# Reshaping a minibinder against DndE

The surface covered by our binder was a largely helical face of DndE, a bacterial DNA sulfur modification protein, where a hydrophobic stretch ran between charged and polar edges. The binder had 70 residues and three helices. All structures and binding effects here were computed rather than measured, and may be mistaken.

The target: MRPPVEHVRVSTKGKEILIKIKRRTGLEHWNEVCRVALCHSLSNPTSPPKLERVSDSTIDIEWKTFAGQYQKEFAAMIMLRSKQHGININDREEIAQYFRSHLERGIVSLQTSKDVSSLFHYSQHFELKDNP

The starting binder: MSREQREMQRLLDGLVRIMDRVEENGDQDELDDFARRYPDLFPEMARYLIFRVIFEDDDDRRRRRDRDRD

Co-folded model of the target and the binder:
């Protein structure tokens, strides 16, 4: 299955927000927080606003690294939401712009989301189980 | 895994198969039918993937350690 983008990139504003989210949640890696942010935006039934020109940060994640073992799943969810929002899934440029818009909306929205707090509680449960 | 999680996994697997067929033959009818059939299921599917990202990766490592209880 073809990925929506070859590389996942984040705006400079988006990176600043991700730093705060990583600090709050304890998530160590950009790909982890970006995956959560994407899914948070996809759960919103509205189409994300089209991005204006943004400055790219140094964050640049290959699709394989971003999606890990869920490469097909993330691609399929993007295509489904694209169909629901009237995006031409045969237009690679339109799909890439749509993906980027979801990611950036997700990063902004995730900063205040209760879903992030729920993820933090799950992480605490795992840490207790790992004690030798 | 809960009953809800198993159901979400089945739906997600089905969606992946639909997309593989769309890429093979270009026919989007199944994808359009799926989108119409499940208009409100998307938030649960997205939350399920968040859960899998956090628990599945750690759970696989921990499952190797925790299985010696029996």
């Amino acid at each position: 299955m073809r990925p929506p983008v070859e590389h996942v990139r984040v705006s400079t504003k988006g990176k600043e927000i991700l730093i705060k989210i990583k600090r709050r949640t304890g998530l160590e890696h950009w790909n982890e927080v970006c995956r959560v942010a994407l899914c948070h935006s996809l759960s919103n039934p509205t189409s994300p606003p089209k991005l204006e020109r943004v400055s790219d940060s140094t964050i640049d994640i290959e699709w394989k690294t971003f999606a890990g073992q869920y490469q097909k799943e993330f691609a399929a969810m993007i295509m489904l939401r694209s169909k629901q929002h009237g995006i031409n899934i045969n237009d690679r440029e339109e799909i890439a712009q749509y993906f980027r818009s979801h990611l950036e909306r997700g990063i902004v929205s995730l900063q205040t989301s209760k879903d992030v707090s729920s993820l933090f509680h799950y992480s605490q449960h795992f840490e207790l189980k790992d004690n030798p | 895994m809960s009953r809800e999680q198993r159901e979400m996994q089945r739906l997600l697997d089905g969606l992946v198969r639909i997309m593989d067929r769309v890429e093979e033959n270009g026919d989007q009818d199944e994808l359009d039918d799926f989108a119409r059939r499940y208009p409100d299921l998307f938030p649960e599917m997205a939350r399920y993937l968040i859960f899998r990202v956090i628990f599945e990766d750690d759970d696989d490592r921990r499952r190797r350690r925790d299985r010696d209880r029996d």

At the outset, binder helix 1 lay across target E73, A76 and M77, helix 2 met target L80 and K83, and helix 3 reached target V36, C39 and Y70. Each round made swaps in the binder and was compared with the parent sequence, the best design up to that point.

## Round 1: Q28I/R62V

Q28I/R62V was predicted to diminish binding. On helix 2, Q28 had hydrogen-bonded to target K83 and rested against target I89. Isoleucine still touched the lysine but could not form that bond, a plausible reason for the drop, since position 62 had no lasting contact before or after.

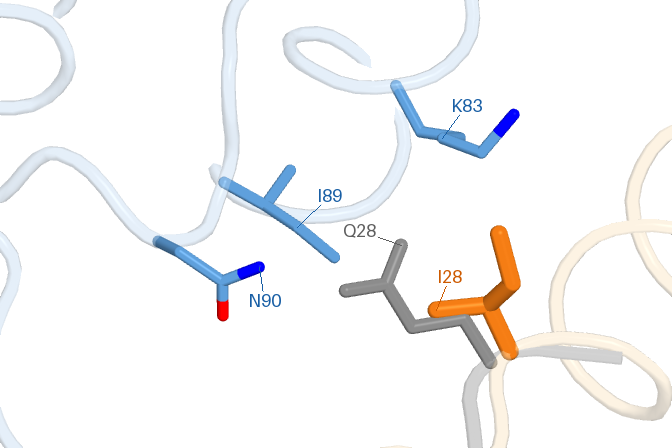
Q28I beside target K83, I89 and N90, with the old side chain gray, the new one orange and target residues blue. Throughout, dashed lines are the polar contacts of just the one model drawn; only those that persist from model to model count as bonds in the text.

## Round 2: M45E/E56N

With M45E/E56N, predicted affinity hardly moved. Glutamate gave up the methionine's contact with target M77, while position 56, also on helix 3, still only grazed target Q69 and Y70. The binder shifted, and new contacts with target L80 and Q84 may have compensated.

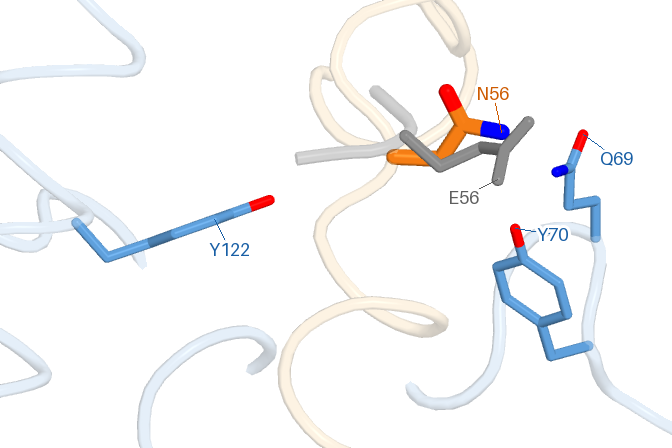
E56N near target Q69, Y70 and Y122.

## Round 3: D20E/Q28E

D20E/Q28E scored level with the parent sequence. The longer acid at position 20 kept its salt bridge to target K72. Binder E28 formed a salt bridge with target K83 and a hydrogen bond with target N90, so an acid apparently suited this polar edge about as well as an amide.

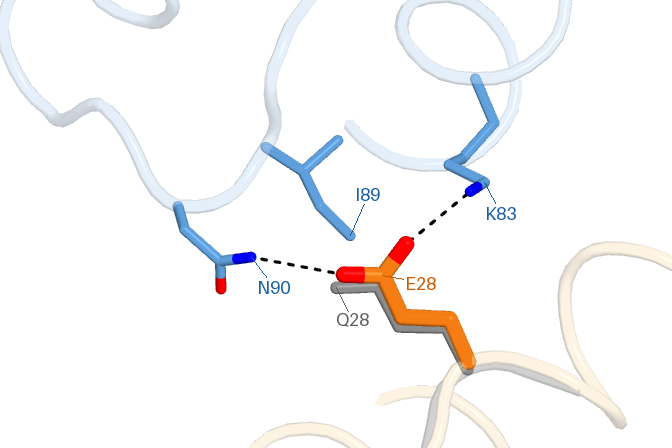
Q28E with target K83, I89 and N90.

## Round 4: F34K/F42A

F34K/F42A left predicted binding about the same. Binder F42 had nestled among target L42, M77, L80 and R81, and alanine reached only the arginine. Binder K34 loosened its contact with target L80, while the binder's backbone gained hydrogen bonds to target Q84, perhaps offsetting the missing rings.

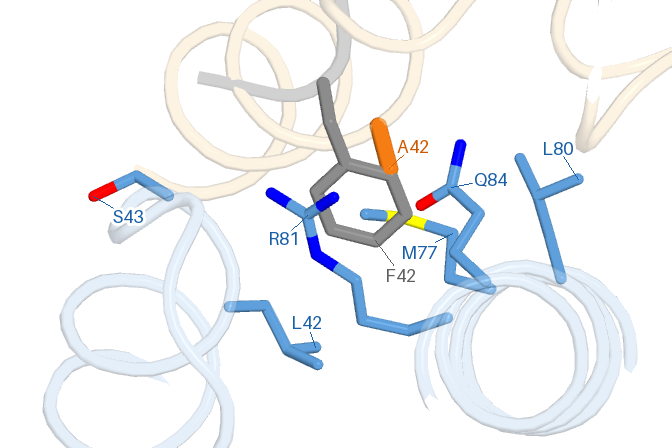
F42A among target L42, M77, L80, R81 and Q84.

## Round 5: E23I/I50V

Predicted affinity decreased with E23I/I50V. Isoleucine on helix 1 stayed against target M1 but lost the hydrogen bond to the backbone of target R2. Valine on helix 3 still met target V36 and C39, though the binder moved. Either swap could have been responsible.

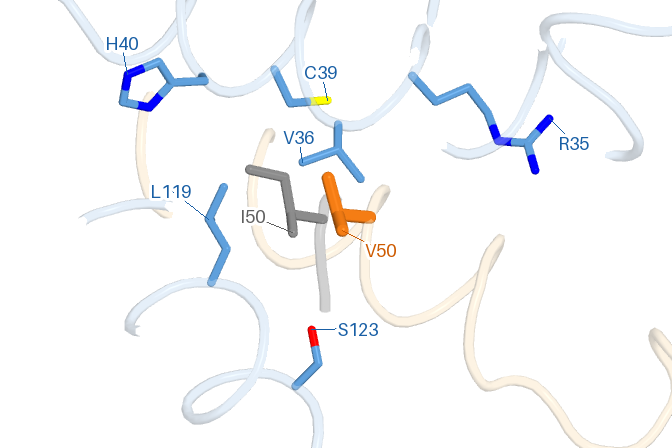
I50V near target V36, C39, H40 and L119.

## Round 6: Q28V/L31F

Q28V/L31F scored below the parent sequence. Phenylalanine added target M79 and I89 to the leucine's contacts, and the binder shifted, while valine lost the hydrogen bond to target K83. As in round 1, a nonpolar residue at position 28 accompanied a decline, although the bulky ring may have contributed.

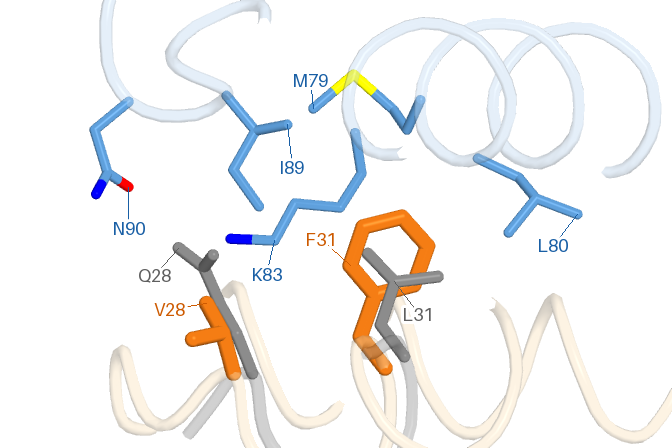
L31F and Q28V beside target M79, L80, K83 and I89.

## Round 7: F42A/R52L

F42A/R52L was predicted to boost binding, and both swaps entered the parent sequence. Alanine again touched only target R81, and the backbone of binder A35 again bonded to target Q84, suggesting that a smaller side chain let helix 2 settle closer. Leucine kept position 52 against the ring of target Y70, without the former backbone hydrogen bond. Neither swap was tested alone, so the credit remained with the pair.

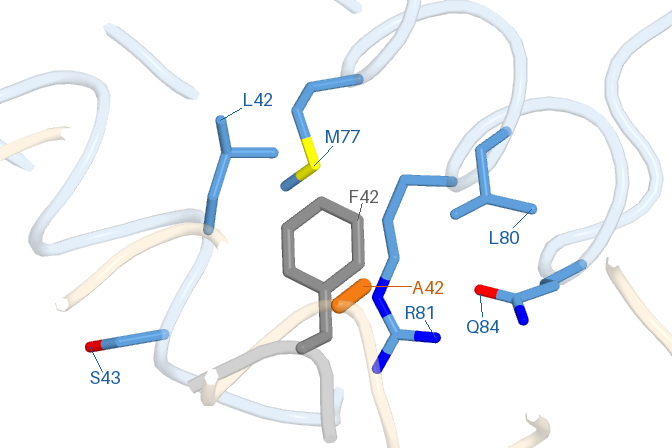
F42A with target L42, M77, R81 and Q84.

## Round 8: D32N/A35V

D32N/A35V made little difference to predicted affinity. Asparagine traded the salt bridge to target K83 for a hydrogen bond, and valine leaned on target K83 and Q84 as backbone bonds to the latter disappeared. A neutral polar partner for the lysine seemed adequate here.

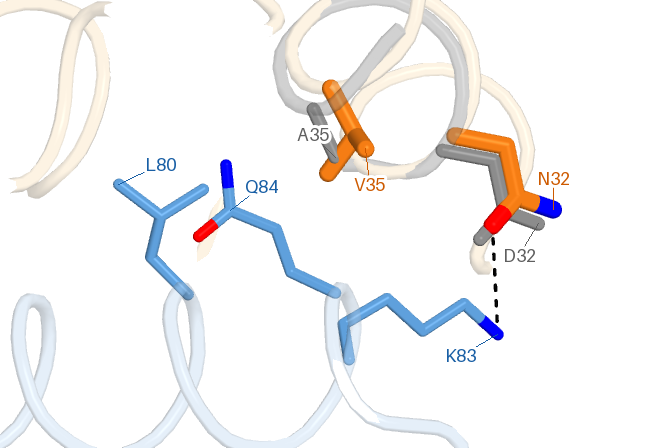
A35V and D32N near target L80, K83 and Q84.

## Round 9: A46V/L52Y

Predicted affinity decreased sharply with A46V/L52Y. Valine kept the alanine's neighbors, target L42 and S43, but tyrosine lost hold of target Y70. The binder shifted, and helix 2 lost hydrogen bonds to target Q84 and N90. Extra bulk at either helix 3 position might have unseated it.

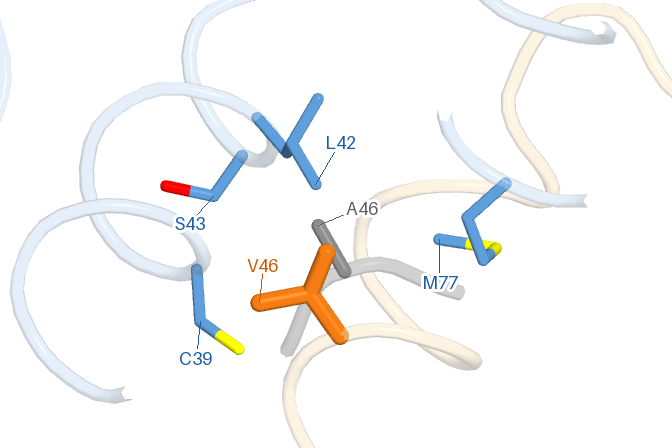
A46V beside target C39, L42, S43 and M77.

## Round 10: I50R/F51Y

I50R/F51Y scored above the parent sequence and replaced it. Binder I50 had touched target C39 and L119; arginine lay along target V36 and C39 and hydrogen-bonded to target H40, fitting its greasy stem and polar tip. Tyrosine settled against target F126 and L128, where phenylalanine had made only glancing contact. Both swaps could have helped.

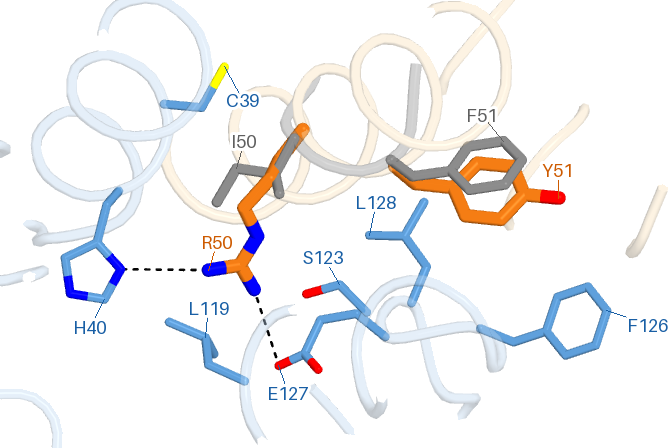
I50R and F51Y with target C39, H40, L119, F126 and L128.

## Round 11: R47S/Y48F

Predicted binding held steady with R47S/Y48F. Position 47 only brushed the target either way, and phenylalanine lost the tyrosine's contact with target L128. The hydrogen bond from binder R50 to target H40 also vanished, suggesting it was dispensable.

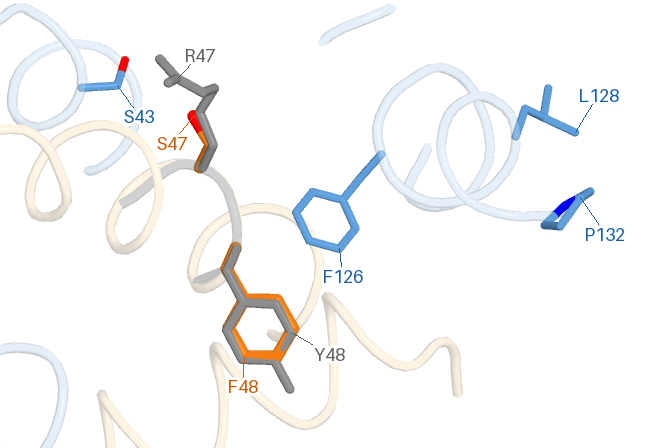
R47S and Y48F near target S43, L128 and P132.

## Round 12: L12M/E23G

L12M/E23G scored about even with the parent sequence. On helix 1, methionine stayed on target E73 but left target M77, and glycine let go of target M1 and R2. New contacts with target L80, R81 and Q84 may have balanced those losses.

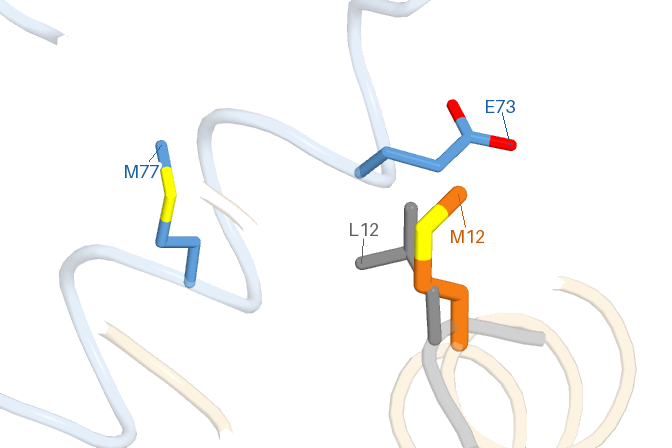
L12M beside target E73 and M77.

## Round 13: L31M/R50I

The L31M/R50I pair was predicted to diminish binding. Methionine exchanged target K83 for target M79, while the restored isoleucine kept target C39 but lost target V36 and H40. This fitted a preference for a long, basic residue at position 50, though the helix 2 swap could also have mattered.

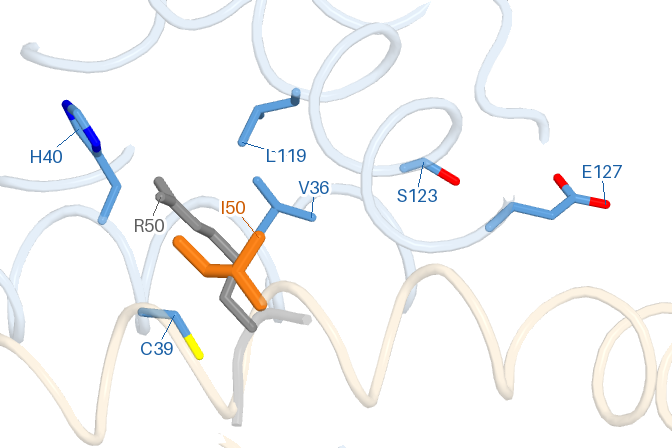
R50I near target V36, C39 and H40.

## Round 14: E23H/Q28E

After E23H/Q28E, predicted affinity was essentially unchanged. Histidine preserved the contacts with target M1 and R2. Glutamate kept the hydrogen bond to target N90 and made a salt bridge to target K83, again with no evident advantage over glutamine.

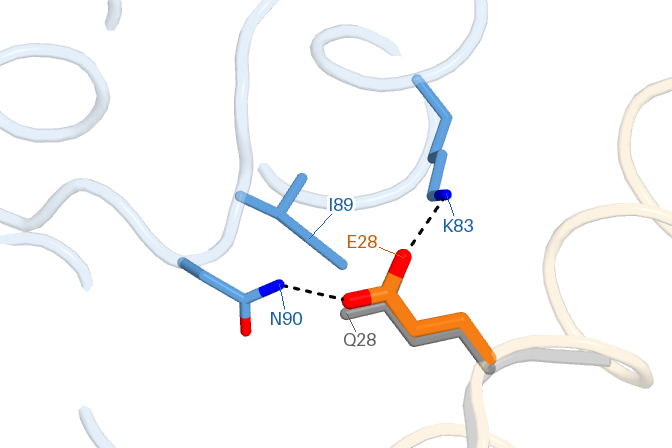
Q28E beside target K83, I89 and N90.

## Round 15: V16E/L52M

V16E/L52M scored below the parent sequence. Binder V16 had rested on target K72 and E73; glutamate formed a salt bridge with the lysine but left the acid, possibly through repulsion. Methionine replaced packing against target Y70 with a backbone hydrogen bond. The binder moved and helix 1 lost contacts with target A76 and M77, which may have outweighed the new bonds.

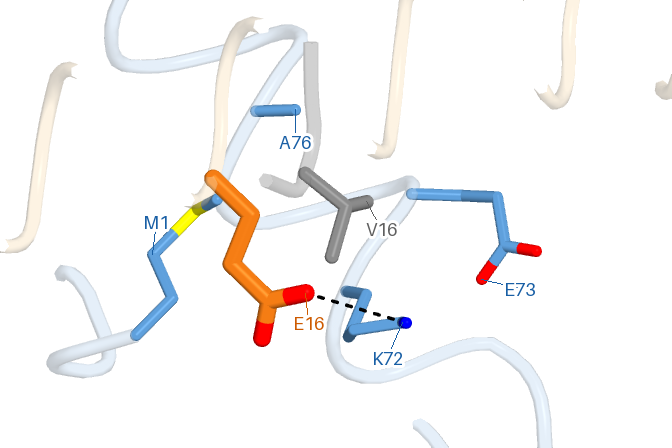
V16E with target M1, K72, E73 and A76.

## Round 16: R50K/R61N

R50K/R61N brought no clear change in predicted binding, so the parent sequence stayed. Lysine covered target V36 and C39, as arginine had, but paired with target D115 instead of H40. Asparagine gave up a salt bridge to target E32 and touched target G68 as the binder shifted.

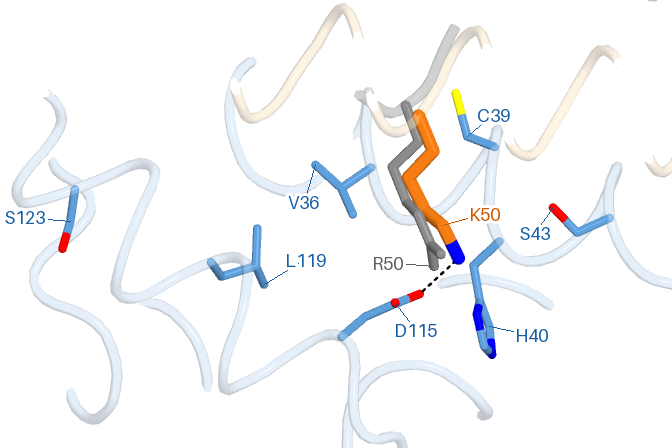
R50K near target V36, C39, H40 and D115.

## The design with F42A/I50R/F51Y/R52L

The best design came from round 10 and retained the swaps of round 7. It scored far above the start, with a confidently predicted interface.

Its sequence: MSREQREMQRLLDGLVRIMDRVEENGDQDELDDFARRYPDLAPEMARYLRYLVIFEDDDDRRRRRDRDRD

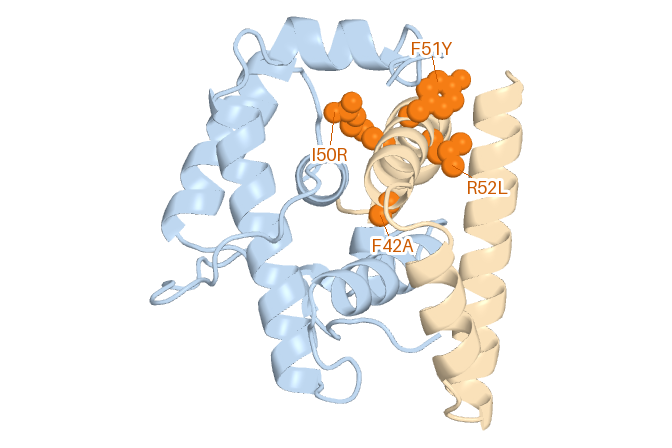
The whole final complex, with the target pale blue, the binder pale orange and the side chains changed by F42A/I50R/F51Y/R52L as orange spheres.

So what did DndE want from a binder? Because swaps came in pairs, each preference was an inference. The predictions favored a hydrophobic center, with binder L12, L15, V16, M19 and L31 along the target helix bearing A76, M77 and L80, and binder L49, L52 and V53 around target Y70. At the edges, they favored an acid at binder position 20 for target K72, and an amide or acid at positions 28 and 32 for target K83.

On helix 3, they favored alanine at 42 and 46, a long basic side chain at 50, tyrosine at 51 and leucine at 52. The changes to avoid were those that accompanied lower predicted affinity, chiefly nonpolar residues at 28, replacements for leucine at 31, an acid at 16, short branched residues at 50 and, above all, added bulk at 46 together with an aromatic ring at 52.